Biochemist: The target is the thiol reductase thioredoxin from Salipaludibacillus.

Target sequence: MKKIDSREQLLNKLNTEPQIWVYFYAPMCGTCEIARSFIKMVEQVRENEFVHEVDLNFLKNEAFQWEVQSVPCLIYFERGEPQKKLYAFESVSTVFEFTSDQNSAKKGD

Starting nanobody, numbered sequentially along the chain: QVQLQESGGGLVQAGGSLRLSCAASGFTFTDYLMGWYRQAPGKEREFVAVITSKGIALYADSVKGRFTISRDNAKNTVYLQMNSLKPEDTAVYYCARELRERPFSPTYWGQGTQVTVSS

Here is the predicted structure of the unmutated complex.
Amino acid sequence: MKKIDSREQLLNKLNTEPQIWVYFYAPMCGTCEIARSFIKMVEQVRENEFVHEVDLNFLKNEAFQWEVQSVPCLIYFERGEPQKKLYAFESVSTVFEFTSDQNSAKKGD
Amino acid sequence: QVQLQESGGGLVQAGGSLRLSCAASGFTFTDYLMGWYRQAPGKEREFVAVITSKGIALYADSVKGRFTISRDNAKNTVYLQMNSLKPEDTAVYYCARELRERPFSPTYWGQGTQVTVSS
């Protein structure tokens, strides 16, 4: 995962990247470490370091606006807007499925 | 044009085995993750397995230890070996293509092959 070190870094990424995956964590969060390990395994399988991680404490106003209820949380953003969120990091396959776009697939091509 | 053609489905008794095949064409096979999804009647399509061009595999927890995904890059074919089949494995099985580098890109899959496991 690529680390975001400030609110301004995140907002710049959201403004410039049409699609972005953001993982929100907090310090001293044991379940956040488990979720981080699952995301890293998915990045290995996809051969792509595509998730940005950020401390949710940098983003108190944005956390409210995006309705982030807890950490760990993985959000897919399109054009700066949250599209889907994951809170339950049950397995590596849960994270893999969450990062897949199953709804855009076409039958009969 | 992208084409994925599944085969090898059928009726099998519980505890039995099946091997699914998927012939792929219309794209550079080694640029993609290849996988299997399944859909039971009245349920959402669910992930079964995925394999990288280098042979690294990931499985759903419900099939881990019973199913084996493989691919033959020279034949543009992906396989699913299904052992110790259960009635709960009854579904239409779809071969899937996913971009390894951009998880936001569309997943393509074919028409599917029916697997029915009787008790």

Structural biologist: Every structure and binding outcome here is predicted from a modelled interface, not measured.

Biochemist: Binder R100, in CDR3, lies against target R46 and forms a salt bridge with target E47. After R100→A, does predicted binding go down?

Structural biologist: No, it stays about level, so the parent sequence is unchanged. Alanine only grazes those residues. The salt bridge seems dispensable, though new contacts elsewhere may compensate.

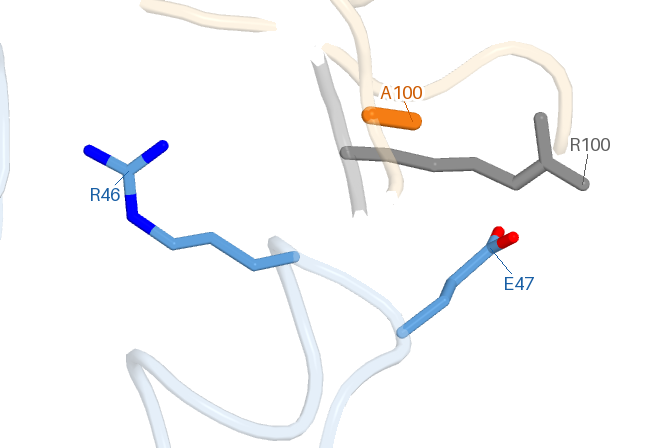
R100→A beside target R46 and E47, with the old side chain gray, the new one orange and target residues blue. Each close-up shows one of several predicted models, with close polar atoms joined by dashes; the description keeps to bonds found in a majority of the models.

Biochemist: Binder E101 hydrogen-bonds through its backbone to target N48. Evaluate the effect of E101→V.

Structural biologist: There is no discernible effect on predicted affinity, and E101 stays. Valine loses that bond and just brushes target N48 and F50, so removing the charge alone apparently achieves little.

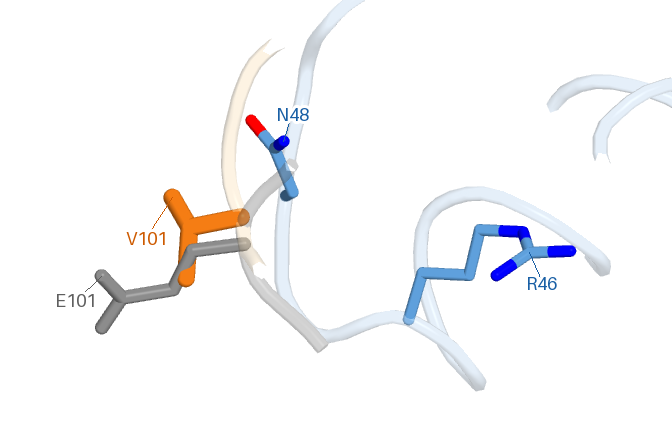
E101→V beside target R46 and N48.

Biochemist: Binder P106, in CDR3, rests against target S104. Describe the change with P106→Y.

Structural biologist: Predicted affinity falls. The mutant has no reliable bound arrangement to inspect, but proline's rigid ring may help shape the loop.

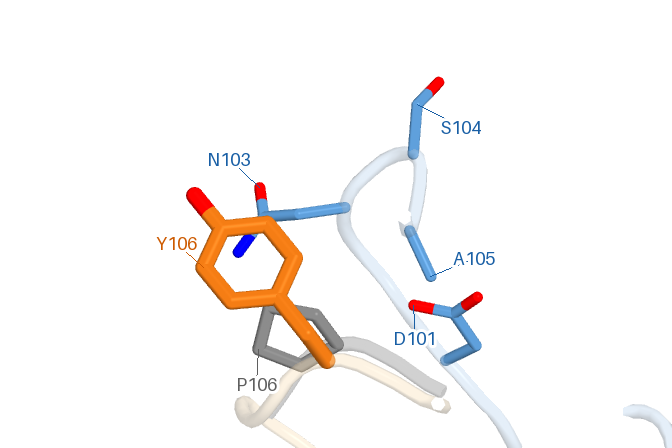
P106→Y near target D101, N103, S104 and A105.

Biochemist: Binder P103, in the same loop, nestles against target R46, F50 and T99. Following P103→G, how does the mutant compare with the parent sequence?

Structural biologist: It is predicted to bind worse, and its placement is uncertain. Glycine probably sacrifices both the ring's packing surface and its stiffness.

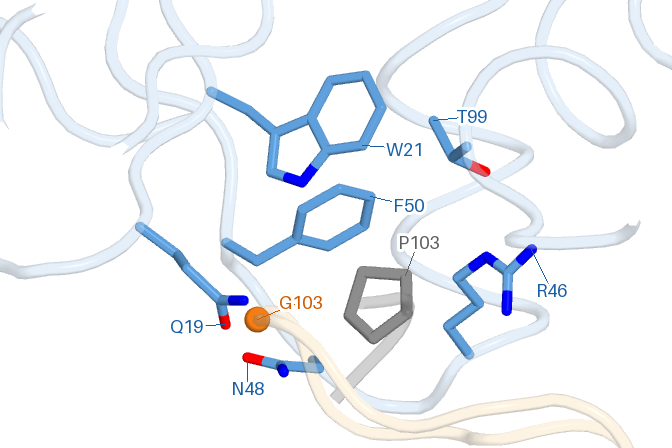
P103→G laid onto the parent's pose, near target W21, R46, F50 and T99.

Biochemist: Binder L58, in CDR2, touches target V92 and F96. Will the target be bound less tightly after L58→N?

Structural biologist: Yes, less tightly in the prediction, with no dependable docking. Polar asparagine is probably a poor partner for these hydrophobic helix residues.

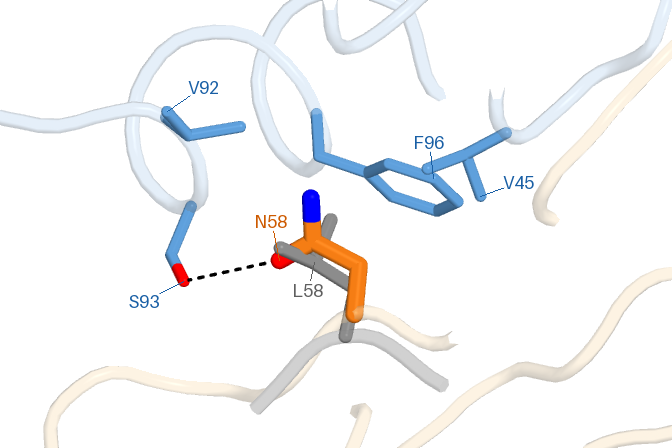
L58→N near target V45, V92, S93 and F96.

Biochemist: Back to binder P103 and its contacts with target R46, F50 and T99. Does binding go down after P103→Q?

Structural biologist: Yes, predicted binding goes down, again without a clear bound position. Both a smaller and a longer residue do worse, suggesting that proline's particular shape matters.

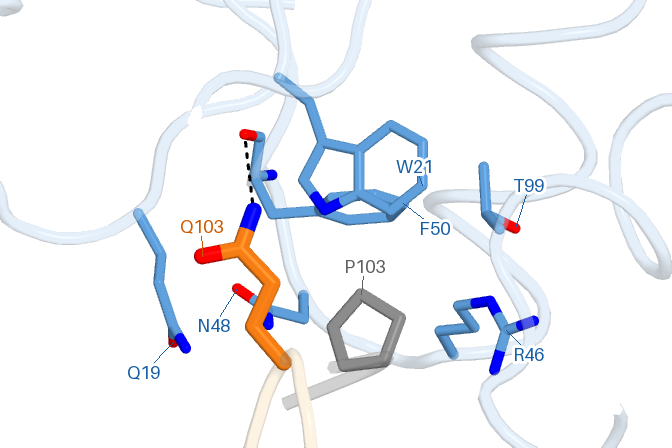
P103→Q near target W21, R46, F50 and T99.

Biochemist: Binder L33, in CDR1, leans on target F96. What effect does L33→A have?

Structural biologist: Computed affinity decreases, and the mutant cannot be placed reliably. Alanine is probably too short to cover the aromatic ring.

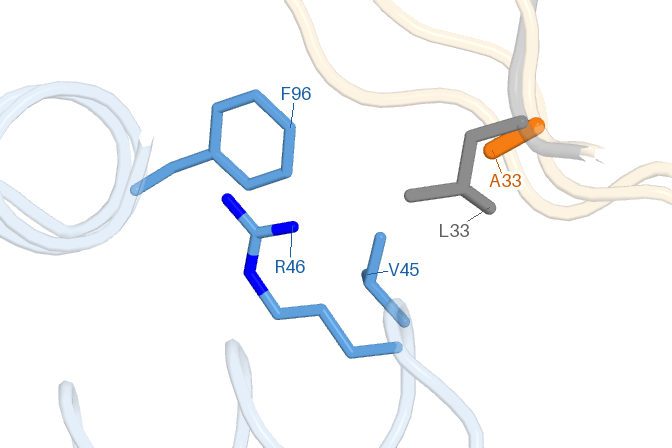
L33→A laid onto the parent's pose, near target V45, R46 and F96.

Biochemist: Binder E101 still has its backbone bond to target N48. Describe the change with E101→G.

Structural biologist: Predicted affinity rises sharply, and this mutant becomes the parent sequence. Glycine keeps that bond and adds a backbone-to-backbone hydrogen bond with target R46. Binder F104 gains another with target T99, plus contact with target S100. Since valine makes no clear difference here, glycine's backbone freedom probably lets CDR3 settle closer.

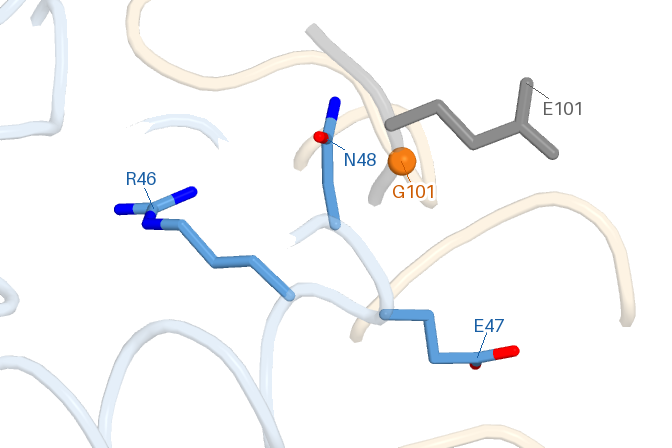
E101→G beside target R46, E47 and N48.

Biochemist: Binder K54, in CDR2, only skims target E47. How does K54→N compare with the parent sequence?

Structural biologist: It is expected to bind worse. Asparagine makes no lasting contact, and binder E98 loses its packing against target F96. Lysine may offer a charge attraction to target E47 even without close contact.

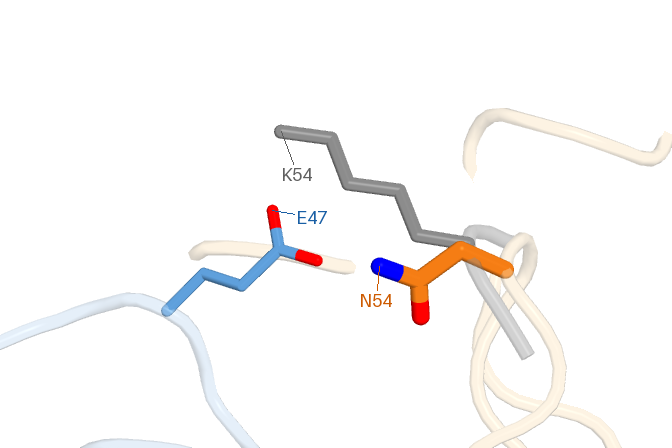
K54→N near target E47.

Biochemist: Binder P106 now just brushes target D101 and S104. Will the target be bound less tightly after P106→N?

Structural biologist: Yes, far less tightly by prediction, with no trustworthy bound arrangement. Such light contacts don't explain the loss. As with tyrosine, a disturbed loop shape is plausible.

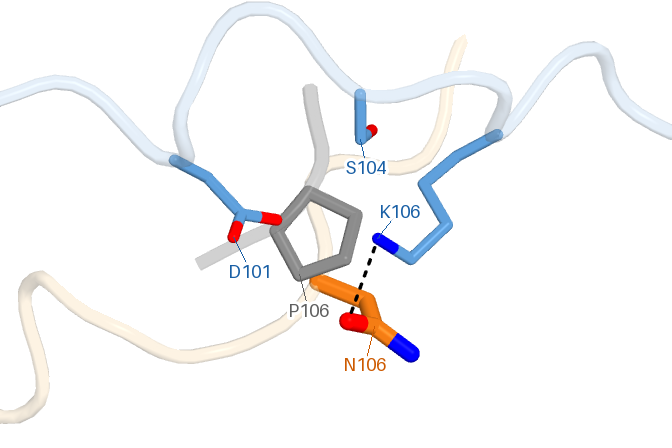
P106→N near target D101, S104 and K106.

Biochemist: Binder T107, in CDR3, lightly touches target S100, D101, Q102 and A105. Does binding go down after T107→S?

Structural biologist: Yes, modelled binding goes down. Serine forms a backbone hydrogen bond with target K106, but binder E98 stops packing against target F96. Threonine's branched side chain may help position the loop.

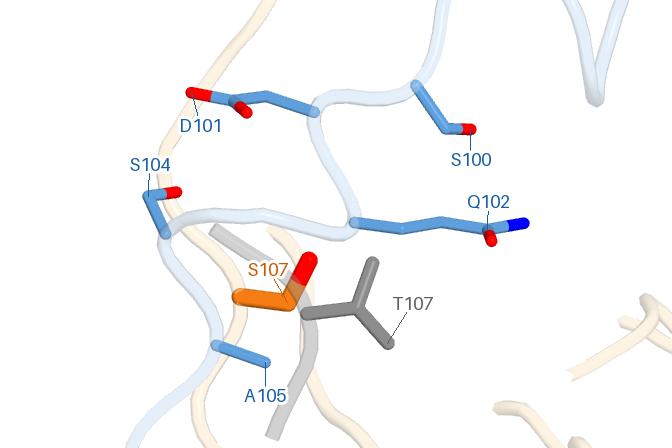
T107→S near target S100, D101, Q102 and A105.

Biochemist: Its neighbour, binder Y108, lies against target K106. Evaluate Y108→S.

Structural biologist: Predicted affinity shows no clear change, so tyrosine stays. Serine has no persistent target contact, while binder P106 gains packing against target S104. The aromatic ring seems to contribute little.

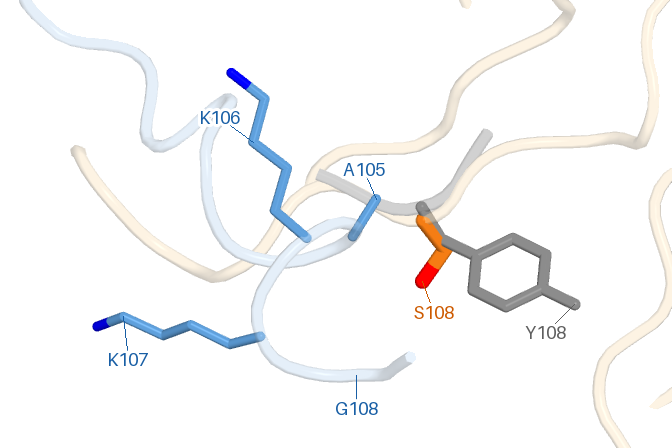
Y108→S near target A105, K106, K107 and G108.

Biochemist: Binder T52, in CDR2, sits against target V45. What change follows T52→N?

Structural biologist: Predicted affinity rises greatly, and the mutation joins G101 in the parent sequence. Asparagine hydrogen-bonds to the backbone of target Q44 and V45 and contacts target V45 and E47. Binder K54 gains a salt bridge with target E47, and binder L33 reaches target R46. The longer amide probably suits the backbone groups exposed near the end of this target helix.

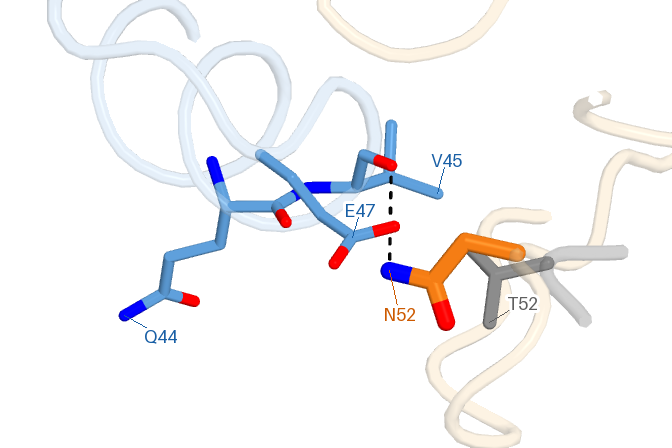
T52→N beside target Q44, V45 and E47.

Biochemist: Binder F104, in CDR3, contacts target W21, Y76, K84, S100 and D101, with a backbone bond to target T99. How does F104→L compare with the parent sequence?

Structural biologist: It is predicted to bind better and is carried forward. Leucine keeps the backbone bond and fits against target W21, Y76, T99 and S100, although binder Y108 loses contact with target K106 and G108. A smaller hydrophobic side chain may sit more comfortably against these aromatic strand residues.

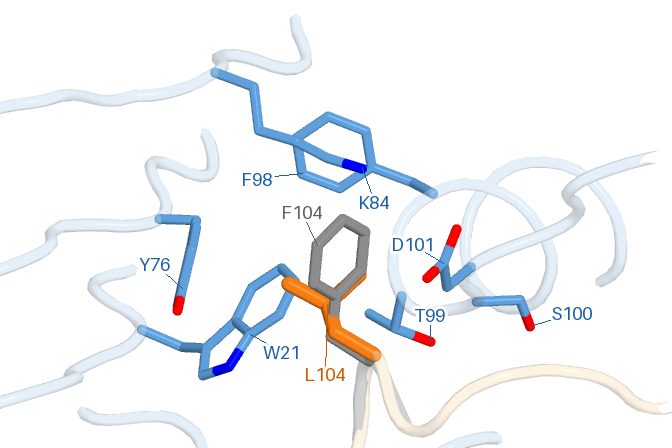
F104→L among target W21, Y76, K84, T99 and S100.

Biochemist: Binder L58 now touches target M41, V42, V45, V92 and F96. Will the target be bound less tightly after L58→H?

Structural biologist: Yes, less tightly in the model. Histidine retains only target V92, and new hydrogen bonds elsewhere apparently fail to compensate. Together with the asparagine mutant, this suggests that the patch needs a nonpolar partner.

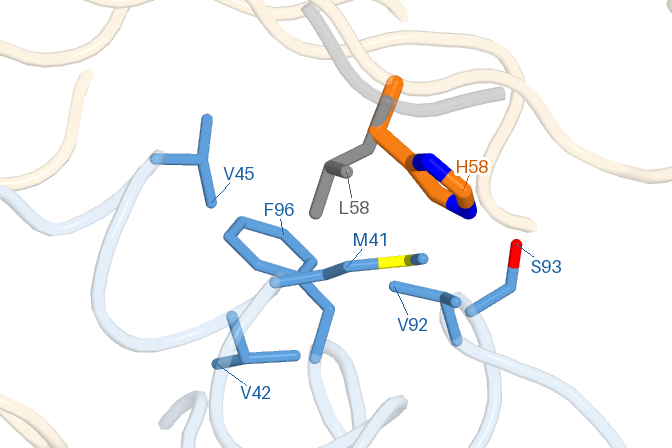
L58→H near target M41, V42, V45, V92 and F96.

Biochemist: Binder L104 contacts target W21, Y76, T99 and S100. Does binding go down after L104→T?

Structural biologist: Yes, predicted binding goes down. Threonine still touches target W21 and Y76 and hydrogen-bonds to target Q19, but loses the backbone bond to target T99. Binder E98 and W109 also lose packing. Threonine is probably too small and polar here.

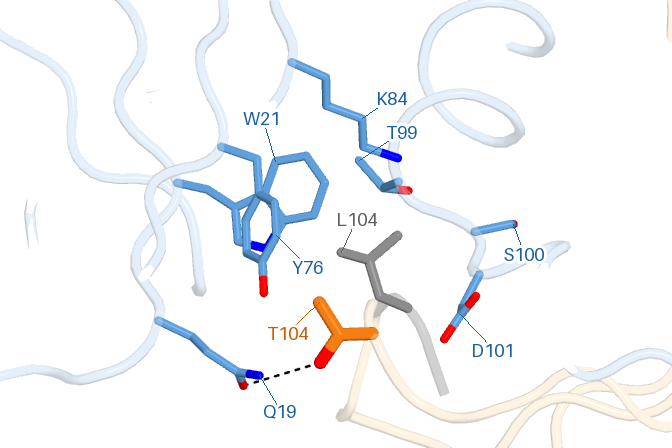
L104→T near target Q19, W21, Y76 and T99.

Biochemist: Which sequence ranks highest overall?

Structural biologist: The mutant with T52→N + E101→G + F104→L, which has a confidently modelled interface and is predicted to bind far better than the start.

Its sequence: QVQLQESGGGLVQAGGSLRLSCAASGFTFTDYLMGWYRQAPGKEREFVAVINSKGIALYADSVKGRFTISRDNAKNTVYLQMNSLKPEDTAVYYCARELRGRPLSPTYWGQGTQVTVSS

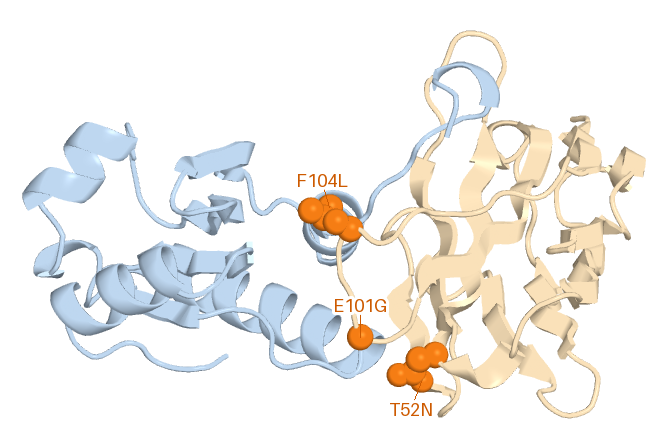
The whole final complex, with the target pale blue, the binder pale orange and the side chains at T52→N + E101→G + F104→L as orange spheres.

Biochemist: What does this target want from a binder?

Structural biologist: The predictions favor hydrophobic cover for target F96 and its helical surroundings, supplied by binder L33 and L58 alongside framework F47 and V50. Nearby, they favor asparagine at binder position 52 to bond with the target backbone, and lysine at 54 to pair with target E47.

In CDR3, they favor flexible glycine at 101, prolines at 103 and 106, threonine at 107, and leucine at 104 against target W21 and Y76. Binder E98 forms a salt bridge with target R46, though no mutant tests it directly.

They disfavor polar replacements at binder positions 58 and 104, shortening L33 and replacing either proline. Binder R100 and Y108 appear more tolerant, each accepting a small side chain with little predicted change.